# Side-chain recognition between a minibinder and a mycobacterial carrier domain

The target was a carrier domain-containing protein from Mycobacteriaceae, and the binder was a helical minibinder of 92 residues.

Target sequence: MNPLDQAILSVIASLAPDHMAPVTVDSYLVDDLGYDSPRKMELVAALENRLQMRLKDPEIPLETVGEVIGWVSRHVGETA

Starting design: SSAAELARALESVIRVFFPPEEYREFVRAGGGGRRPSREALEIALRHFERLLEALRERAAEGRDSERIRESIAMLERLIEEIRREIERIDAA

In silico complex, binder last:
Amino acid sequence: MNPLDQAILSVIASLAPDHMAPVTVDSYLVDDLGYDSPRKMELVAALENRLQMRLKDPEIPLETVGEVIGWVSRHVGETA
Amino acid sequence: SSAAELARALESVIRVFFPPEEYREFVRAGGGGRRPSREALEIALRHFERLLEALRERAAEGRDSERIRESIAMLERLIEEIRREIERIDAA
């Protein structure tokens, strides 16, 4: 797992109310990690702060950790 | 500033950030059209007020940022627009 993915996972895990299972790319933000609407907004803010970059709102719901990683990775490619 | 612009802004936030069942409730009530129904506006208002309160609580705990402050301001603006549209509908 590359350093960017590890940083994203770390942020996702740190904000998750439920820590019962290991966080994987297949983990569901809501059903597995306990996210709600405010935590999803906080996640975007936390990722911006960790990565020191602005992230545009997603166009579709991000349901899994892998979808979050993919969404963030698109922004990194654009700003690099 | 128009009812269609409000409808698009509400749907964008609800689709992305709310649970699927809440999004379906909003759409079924007529939220996905050019002019949201009164019922769809009430659904959005209820959920946005709860979300705004939750974000304000996180900001008060020191978990704020420019992004969080922008989100709070956005929700405040949308809530005011929802209330004005409900008033317009009720005034006939």

All structures and outcomes described here are computed predictions, untested by experiment.

The starting design met the target with three helices. From helix 1, Val16 lay against the target's Pro58 and Ile60, and Phe17 against its Lys40 and Met41. From helix 3, Leu51, Ala54 and Leu55 gathered around target Pro38, the leucines also reaching Met41. Binder Arg58 and Arg63 formed salt bridges with target Glu42, although both lay near the like-charged Arg39. From helix 4, Arg67 paired with target Glu48 and Asp57, and Glu70 with target Arg54.

Each variant was made from, and compared with, the best design up to that point, called the parent sequence.

## p.Phe17His

Binder Phe17 touched target Lys40 and Met41 and made a backbone hydrogen bond to Ser37. The p.Phe17His variant was predicted to bind less strongly and was set aside. Histidine kept the hydrogen bond and the Met41 contact but lost Lys40, suggesting that its smaller, more polar ring covered this surface less well.

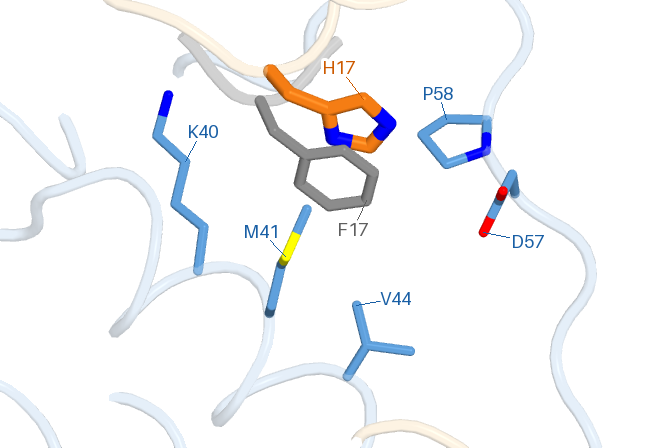
The p.Phe17His edit near target Lys40, Met41, Val44, Asp57 and Pro58, with the old side chain gray, the new one orange and target residues blue. Only one of the repeated predictions is pictured each time, with dashes for its possible hydrogen bonds; the text counts only contacts that most of the models share.

## p.Val16Ile

Binder Val16 rested on Pro58 and Ile60 in a target loop. Swapped into the parent sequence, p.Val16Ile boosted predicted binding and was carried forward. Isoleucine also reached Glu59 and Pro61, so its extra carbon plausibly improved the fit along the loop. Elsewhere, binder Phe18 met target Ser37 and Pro19 met Val30, while Phe17 lost its hydrogen bond and Leu55 and Arg58 left target Pro38.

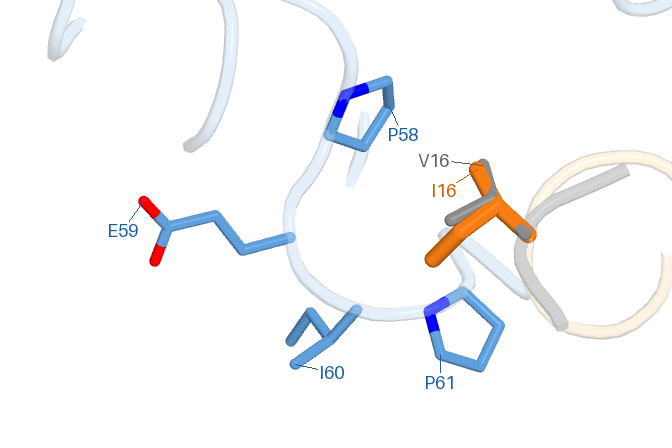
The p.Val16Ile edit beside target Pro58, Glu59, Ile60 and Pro61.

## p.Phe17Leu

In the new parent sequence, binder Phe17 leaned on target Met41. The predicted interface for p.Phe17Leu was far worse, and phenylalanine stayed. The variant could not be placed reliably on the target. Since leucine is also hydrophobic, the position seemed to need the breadth of a flat ring as well.

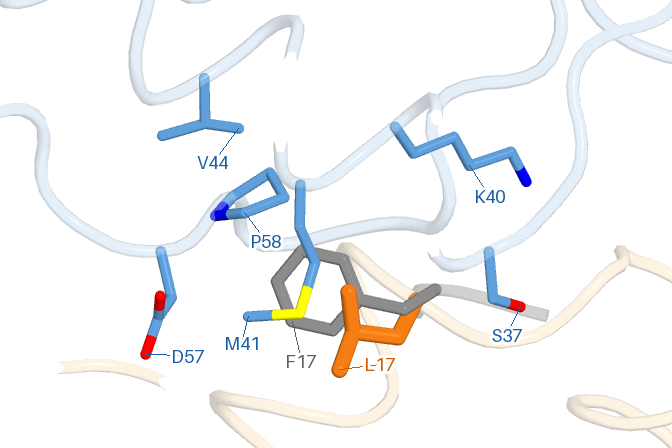
The p.Phe17Leu edit with target Ser37, Lys40, Met41, Val44, Asp57 and Pro58.

## p.Glu42Leu

The binder's own Glu42, in helix 3, had no lasting contact with the target. Against the parent sequence, p.Glu42Leu roughly tied on predicted binding and was not kept. Leucine found no partner either, which may explain the tie, although small shifts elsewhere included a salt bridge from binder Arg63 to the target's Glu42.

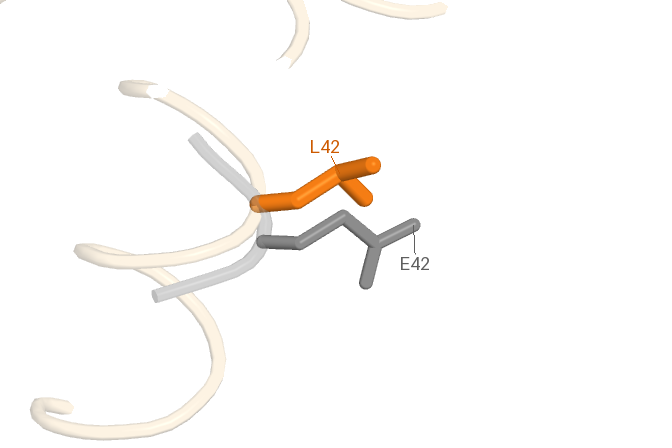
The binder's p.Glu42Leu edit, with no target residue close enough to draw.

## p.Leu51His

Binder Leu51, in helix 3, sat against target Ser37, Pro38 and Met41. Applied to this binder, p.Leu51His yielded a much looser predicted complex and was dropped. No dependable binding arrangement emerged. A polar, rigid imidazole was probably a poor match for the nonpolar proline ring and methionine side chain.

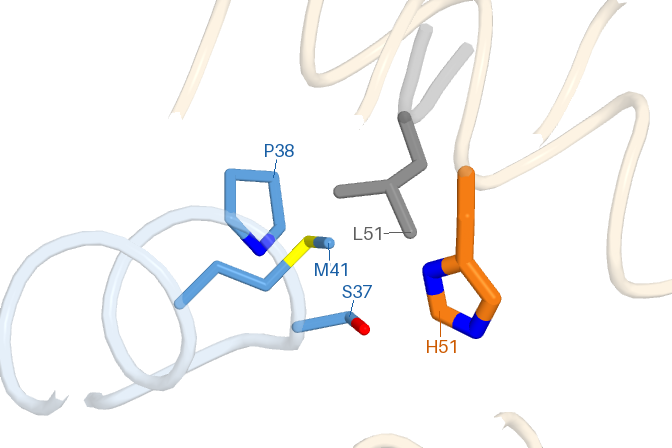
The p.Leu51His edit with target Ser37, Pro38 and Met41.

## p.Phe17Trp

Binder Phe17, still resting on target Met41, was next replaced by tryptophan. What p.Phe17Trp produced was tighter predicted binding, and the variant became the parent sequence. The indole spanned target Lys40, Met41, Val44 and Pro58, though binder Ile16 lost touch with Ile60 and Pro61. Together with the histidine and leucine results, this pointed to a broad hydrophobic site best filled by a large aromatic group.

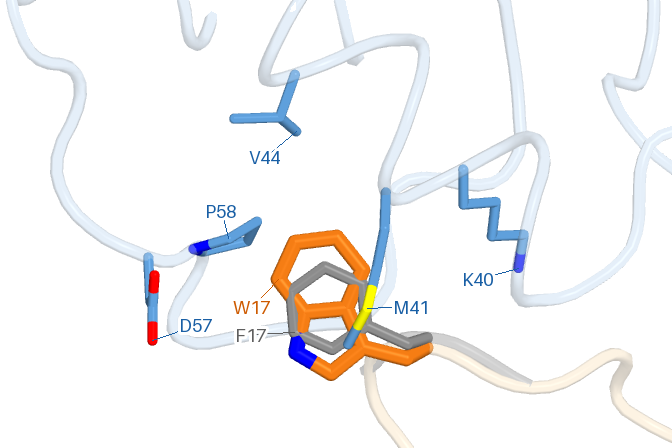
The p.Phe17Trp edit among target Lys40, Met41, Val44, Asp57 and Pro58.

## p.Glu66Gln and p.Arg67Tyr

In helix 4, binder Glu66 formed a salt bridge with target Arg54. Binder Arg67, also near that arginine, lay along target Val44, Ala45 and Glu48, paired with Glu48 and Asp57, and hydrogen-bonded to the Leu55 backbone. The variant with p.Glu66Gln and p.Arg67Tyr was expected to bind about as strongly as the parent sequence, and neither edit was retained.

Gln66 still touched Arg54, while Tyr67 contacted Met41, Val44, Ala45, Glu48 and Asp57 and hydrogen-bonded to the last. Binder Trp17 gained contact with Asp57 and a backbone hydrogen bond to Ser37. These additions may have offset the lost salt bridges.

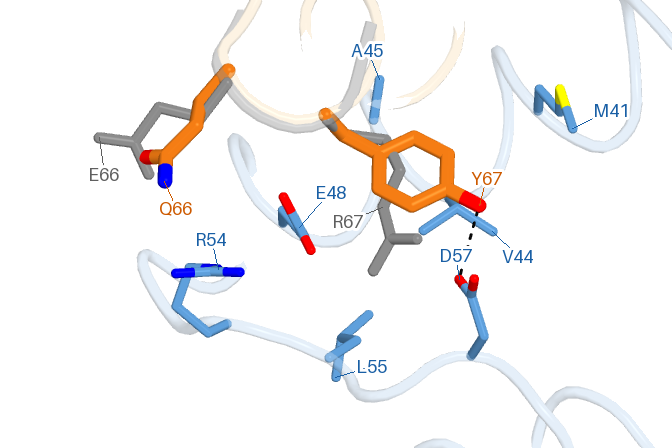
The p.Glu66Gln and p.Arg67Tyr edits with target Met41, Val44, Ala45, Glu48, Arg54, Leu55 and Asp57.

## p.Pro19Lys

Binder Pro19, in the loop after helix 1, touched target Val30 and Asp36. Introduced into the parent sequence, p.Pro19Lys severely impaired predicted binding and was not adopted. The binder took a different pose, in which Lys19 made a backbone hydrogen bond to target Ser37. The contacts did not reveal why it moved.

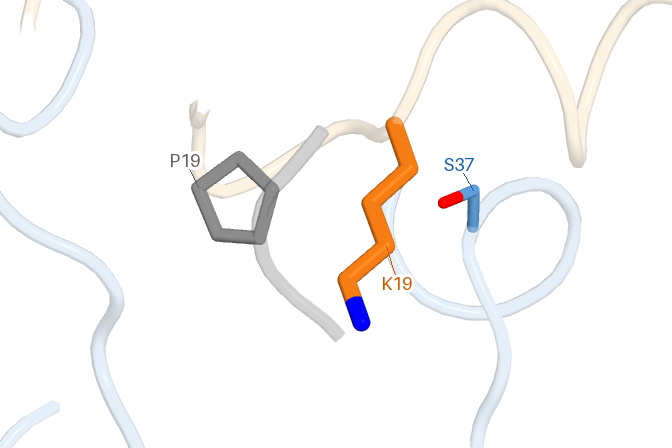
The p.Pro19Lys edit near target Ser37, with the old binder laid onto the new pose.

## p.Pro19Lys and p.Arg58Ile

This variant combined the replacement of binder Pro19, beside target Val30 and Asp36, with that of binder Arg58, which lay against target Glu42. The predicted interface for p.Pro19Lys with p.Arg58Ile was better than that of the parent sequence, and both edits were carried forward.

Lys19 kept the proline's partners, Ile58 still touched Glu42, and binder Phe18 gained a backbone hydrogen bond to target Lys40. Comparison with the preceding variant showed that Ile58 made the difference when Lys19 was present, perhaps by steadying the pose, but its effect alone remained unknown.

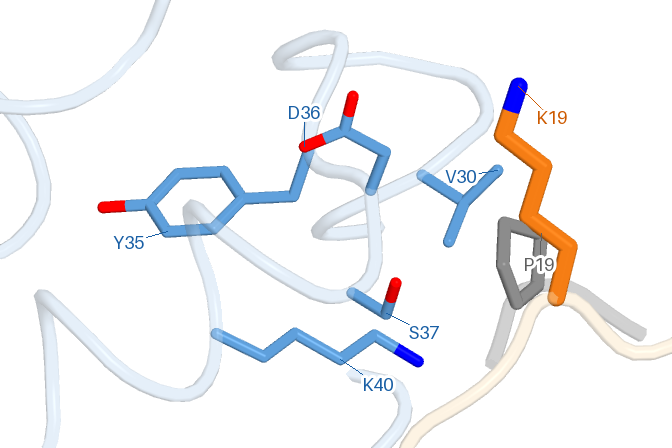
The p.Pro19Lys edit with target Val30, Tyr35, Asp36, Ser37 and Lys40.

## p.Phe18Trp and p.Leu51Ile

Binder Phe18 touched target Ser37 and made its backbone hydrogen bond to Lys40, while Leu51 covered Ser37, Pro38 and Met41. Against the parent sequence, p.Phe18Trp with p.Leu51Ile came out about level on modelled binding, and the pair was left behind. Trp18 kept only the hydrogen bond, and Ile51 kept all of leucine's partners. Unlike histidine, isoleucine preserved the aliphatic character of position 51, which probably helped it fit.

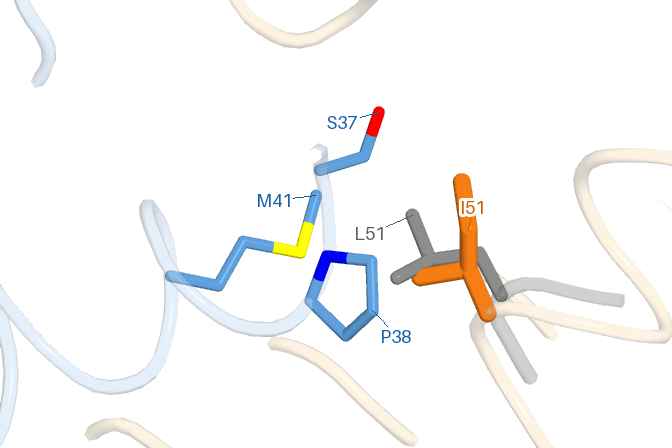
The p.Leu51Ile edit against target Ser37, Pro38 and Met41.

## p.Arg67Tyr

Binder Arg67 still held its salt bridges to target Glu48 and Asp57 and its hydrogen bond to the Leu55 backbone. Applied alone, p.Arg67Tyr yielded a far looser binder in the prediction, so arginine remained. The pose changed, leaving tyrosine without a stable target contact. Losing the charge pairs may have contributed, but tyrosine had been tolerated alongside Gln66 in an earlier parent sequence, so its effect evidently depended on context.

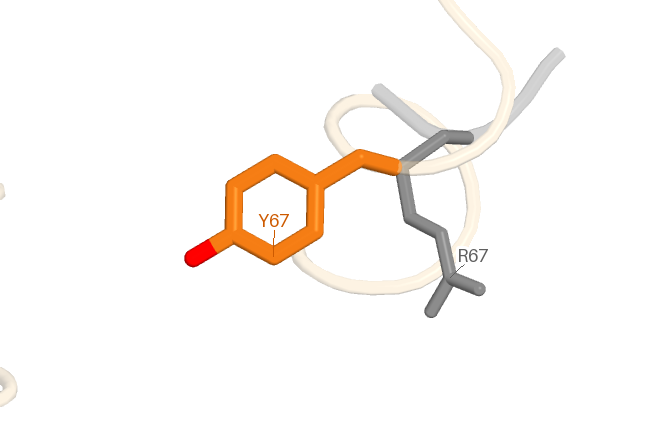
The p.Arg67Tyr edit, with the old binder laid onto the new pose and no target residue close enough to draw.

## p.Glu11Asn

Binder Glu11, in helix 1, did not consistently touch the target. Predicted binding was essentially unaltered by p.Glu11Asn, and the parent sequence stood. Asparagine likewise stayed clear of the target, so this charge seemed to matter little for recognition.

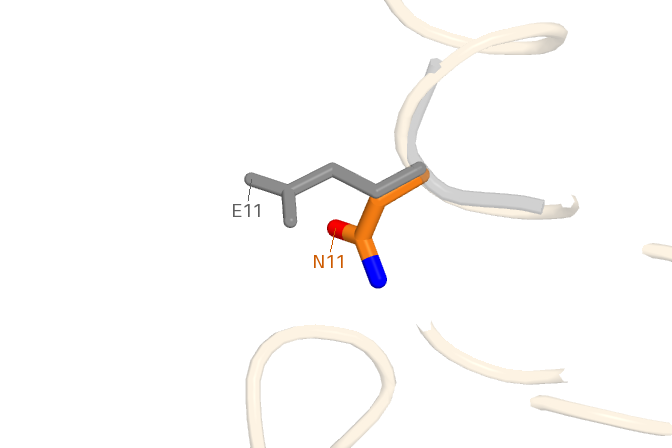
The p.Glu11Asn edit, with no target residue near enough to show.

## p.Trp17Asp and p.Pro20Tyr

Binder Trp17 covered target Lys40, Met41, Val44 and Pro58, whereas Pro20, in helix 2, only grazed Val30. The variant with p.Trp17Asp and p.Pro20Tyr was predicted to bind much less strongly and was discarded. Its position on the target was uncertain. A small, charged residue at position 17 would be expected to suit that hydrophobic site poorly, but the two edits' effects could not be separated.

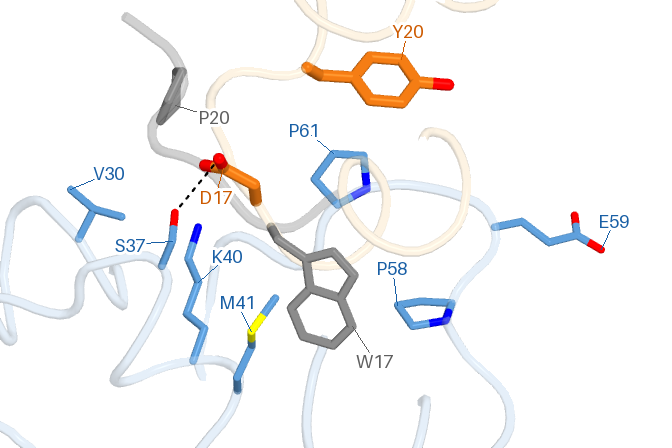
The p.Trp17Asp and p.Pro20Tyr edits with target Val30, Ser37, Lys40, Met41, Pro58, Glu59 and Pro61.

## p.Glu42Leu

Binder Glu42 still lacked a regular partner on the target. Swapped into the current parent sequence, p.Glu42Leu did not appreciably alter predicted binding and was again passed over. Leucine made no persistent contact, consistent with a position outside the interface.

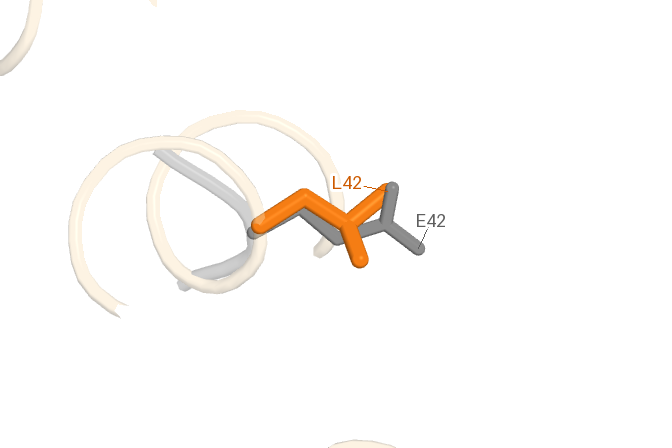
The binder's p.Glu42Leu edit, with no target residue within drawing range.

## p.Lys19Leu

Binder Lys19 lay against target Val30 and Asp36. The interface predicted for p.Lys19Leu was far poorer, and lysine was retained. No convincing pose was found. Leucine could not offer Asp36 a complementary charge, but neither could the earlier proline, so charge alone did not explain this loop position's sensitivity.

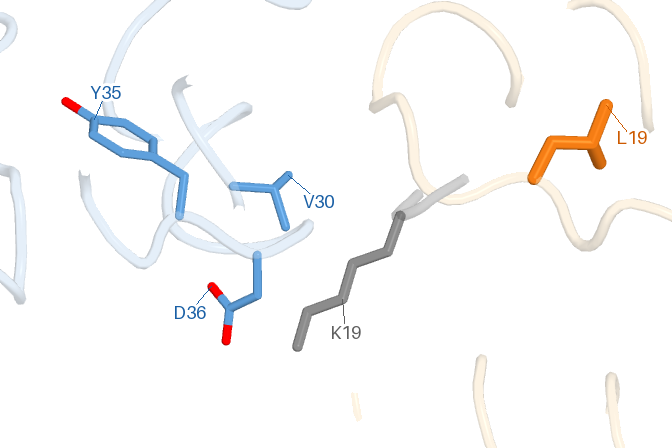
The p.Lys19Leu edit near target Val30, Tyr35 and Asp36, with the variant laid onto the earlier design's pose.

## p.Phe18Tyr and p.Ser65Thr

Binder Phe18 met target Ser37 and hydrogen-bonded through the backbone to Lys40, while Ser65, in a loop, just brushed target Ala45. Against the parent sequence, p.Phe18Tyr with p.Ser65Thr roughly tied on computed binding, and neither was kept. Both new residues reproduced the old contacts, suggesting that the added hydroxyl and methyl groups found little to do.

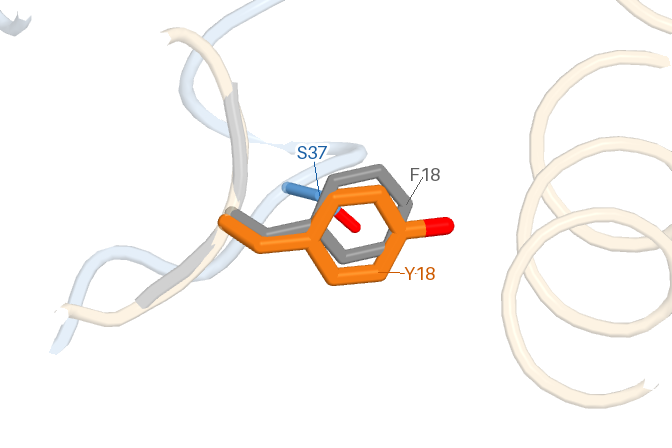
The p.Phe18Tyr edit beside target Ser37.

## The resulting design

The best design overall carried p.Val16Ile, p.Phe17Trp, p.Pro19Lys and p.Arg58Ile. It was predicted to bind far better than the starting design, with a confidently modelled interface.

Final sequence: SSAAELARALESVIRIWFKPEEYREFVRAGGGGRRPSREALEIALRHFERLLEALREIAAEGRDSERIRESIAMLERLIEEIRREIERIDAA

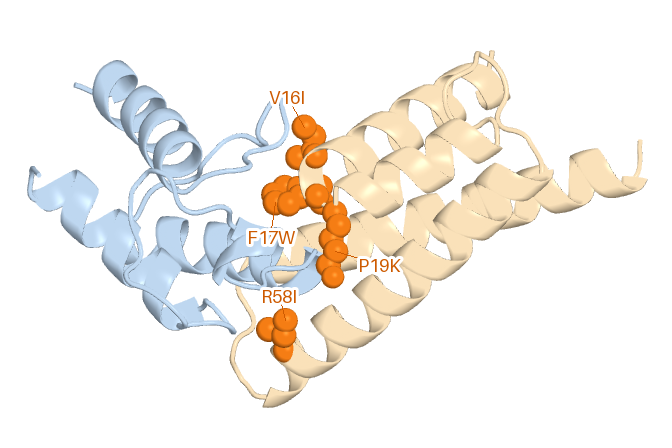
The final complex, with the target pale blue, the binder pale orange and side chains that differ from the start shown as orange spheres.

## What the target wanted from a binder

The predictions favored hydrophobic coverage centered on target Met41. Binder position 17 did best with a large aromatic side chain, tryptophan, reaching from Lys40 and Met41 to Val44 and Pro58. Position 16 preferred isoleucine to valine along the target loop from Pro58 to Pro61. Position 51 suited a branched aliphatic residue against Pro38 and Met41, flanked by binder Ala54 and Leu55.

Charge pairs bordered this core: binder Arg67 with target Glu48 and Asp57, Glu66 and Glu70 with target Arg54, and Arg63 with target Glu42. Lysine at binder position 19, beside target Val30 and Asp36, was favored only together with Ile58. Binder position 18 accepted other aromatic rings in paired edits, while positions 11 and 42 offered no gain.

The predictions argued against smaller or more polar residues at binder position 17, histidine at 51, leucine at 19, and tyrosine as a lone replacement for Arg67. Edits at positions 19 and 67 fared very differently in different sequences, so each was best judged in the full binder that would carry it.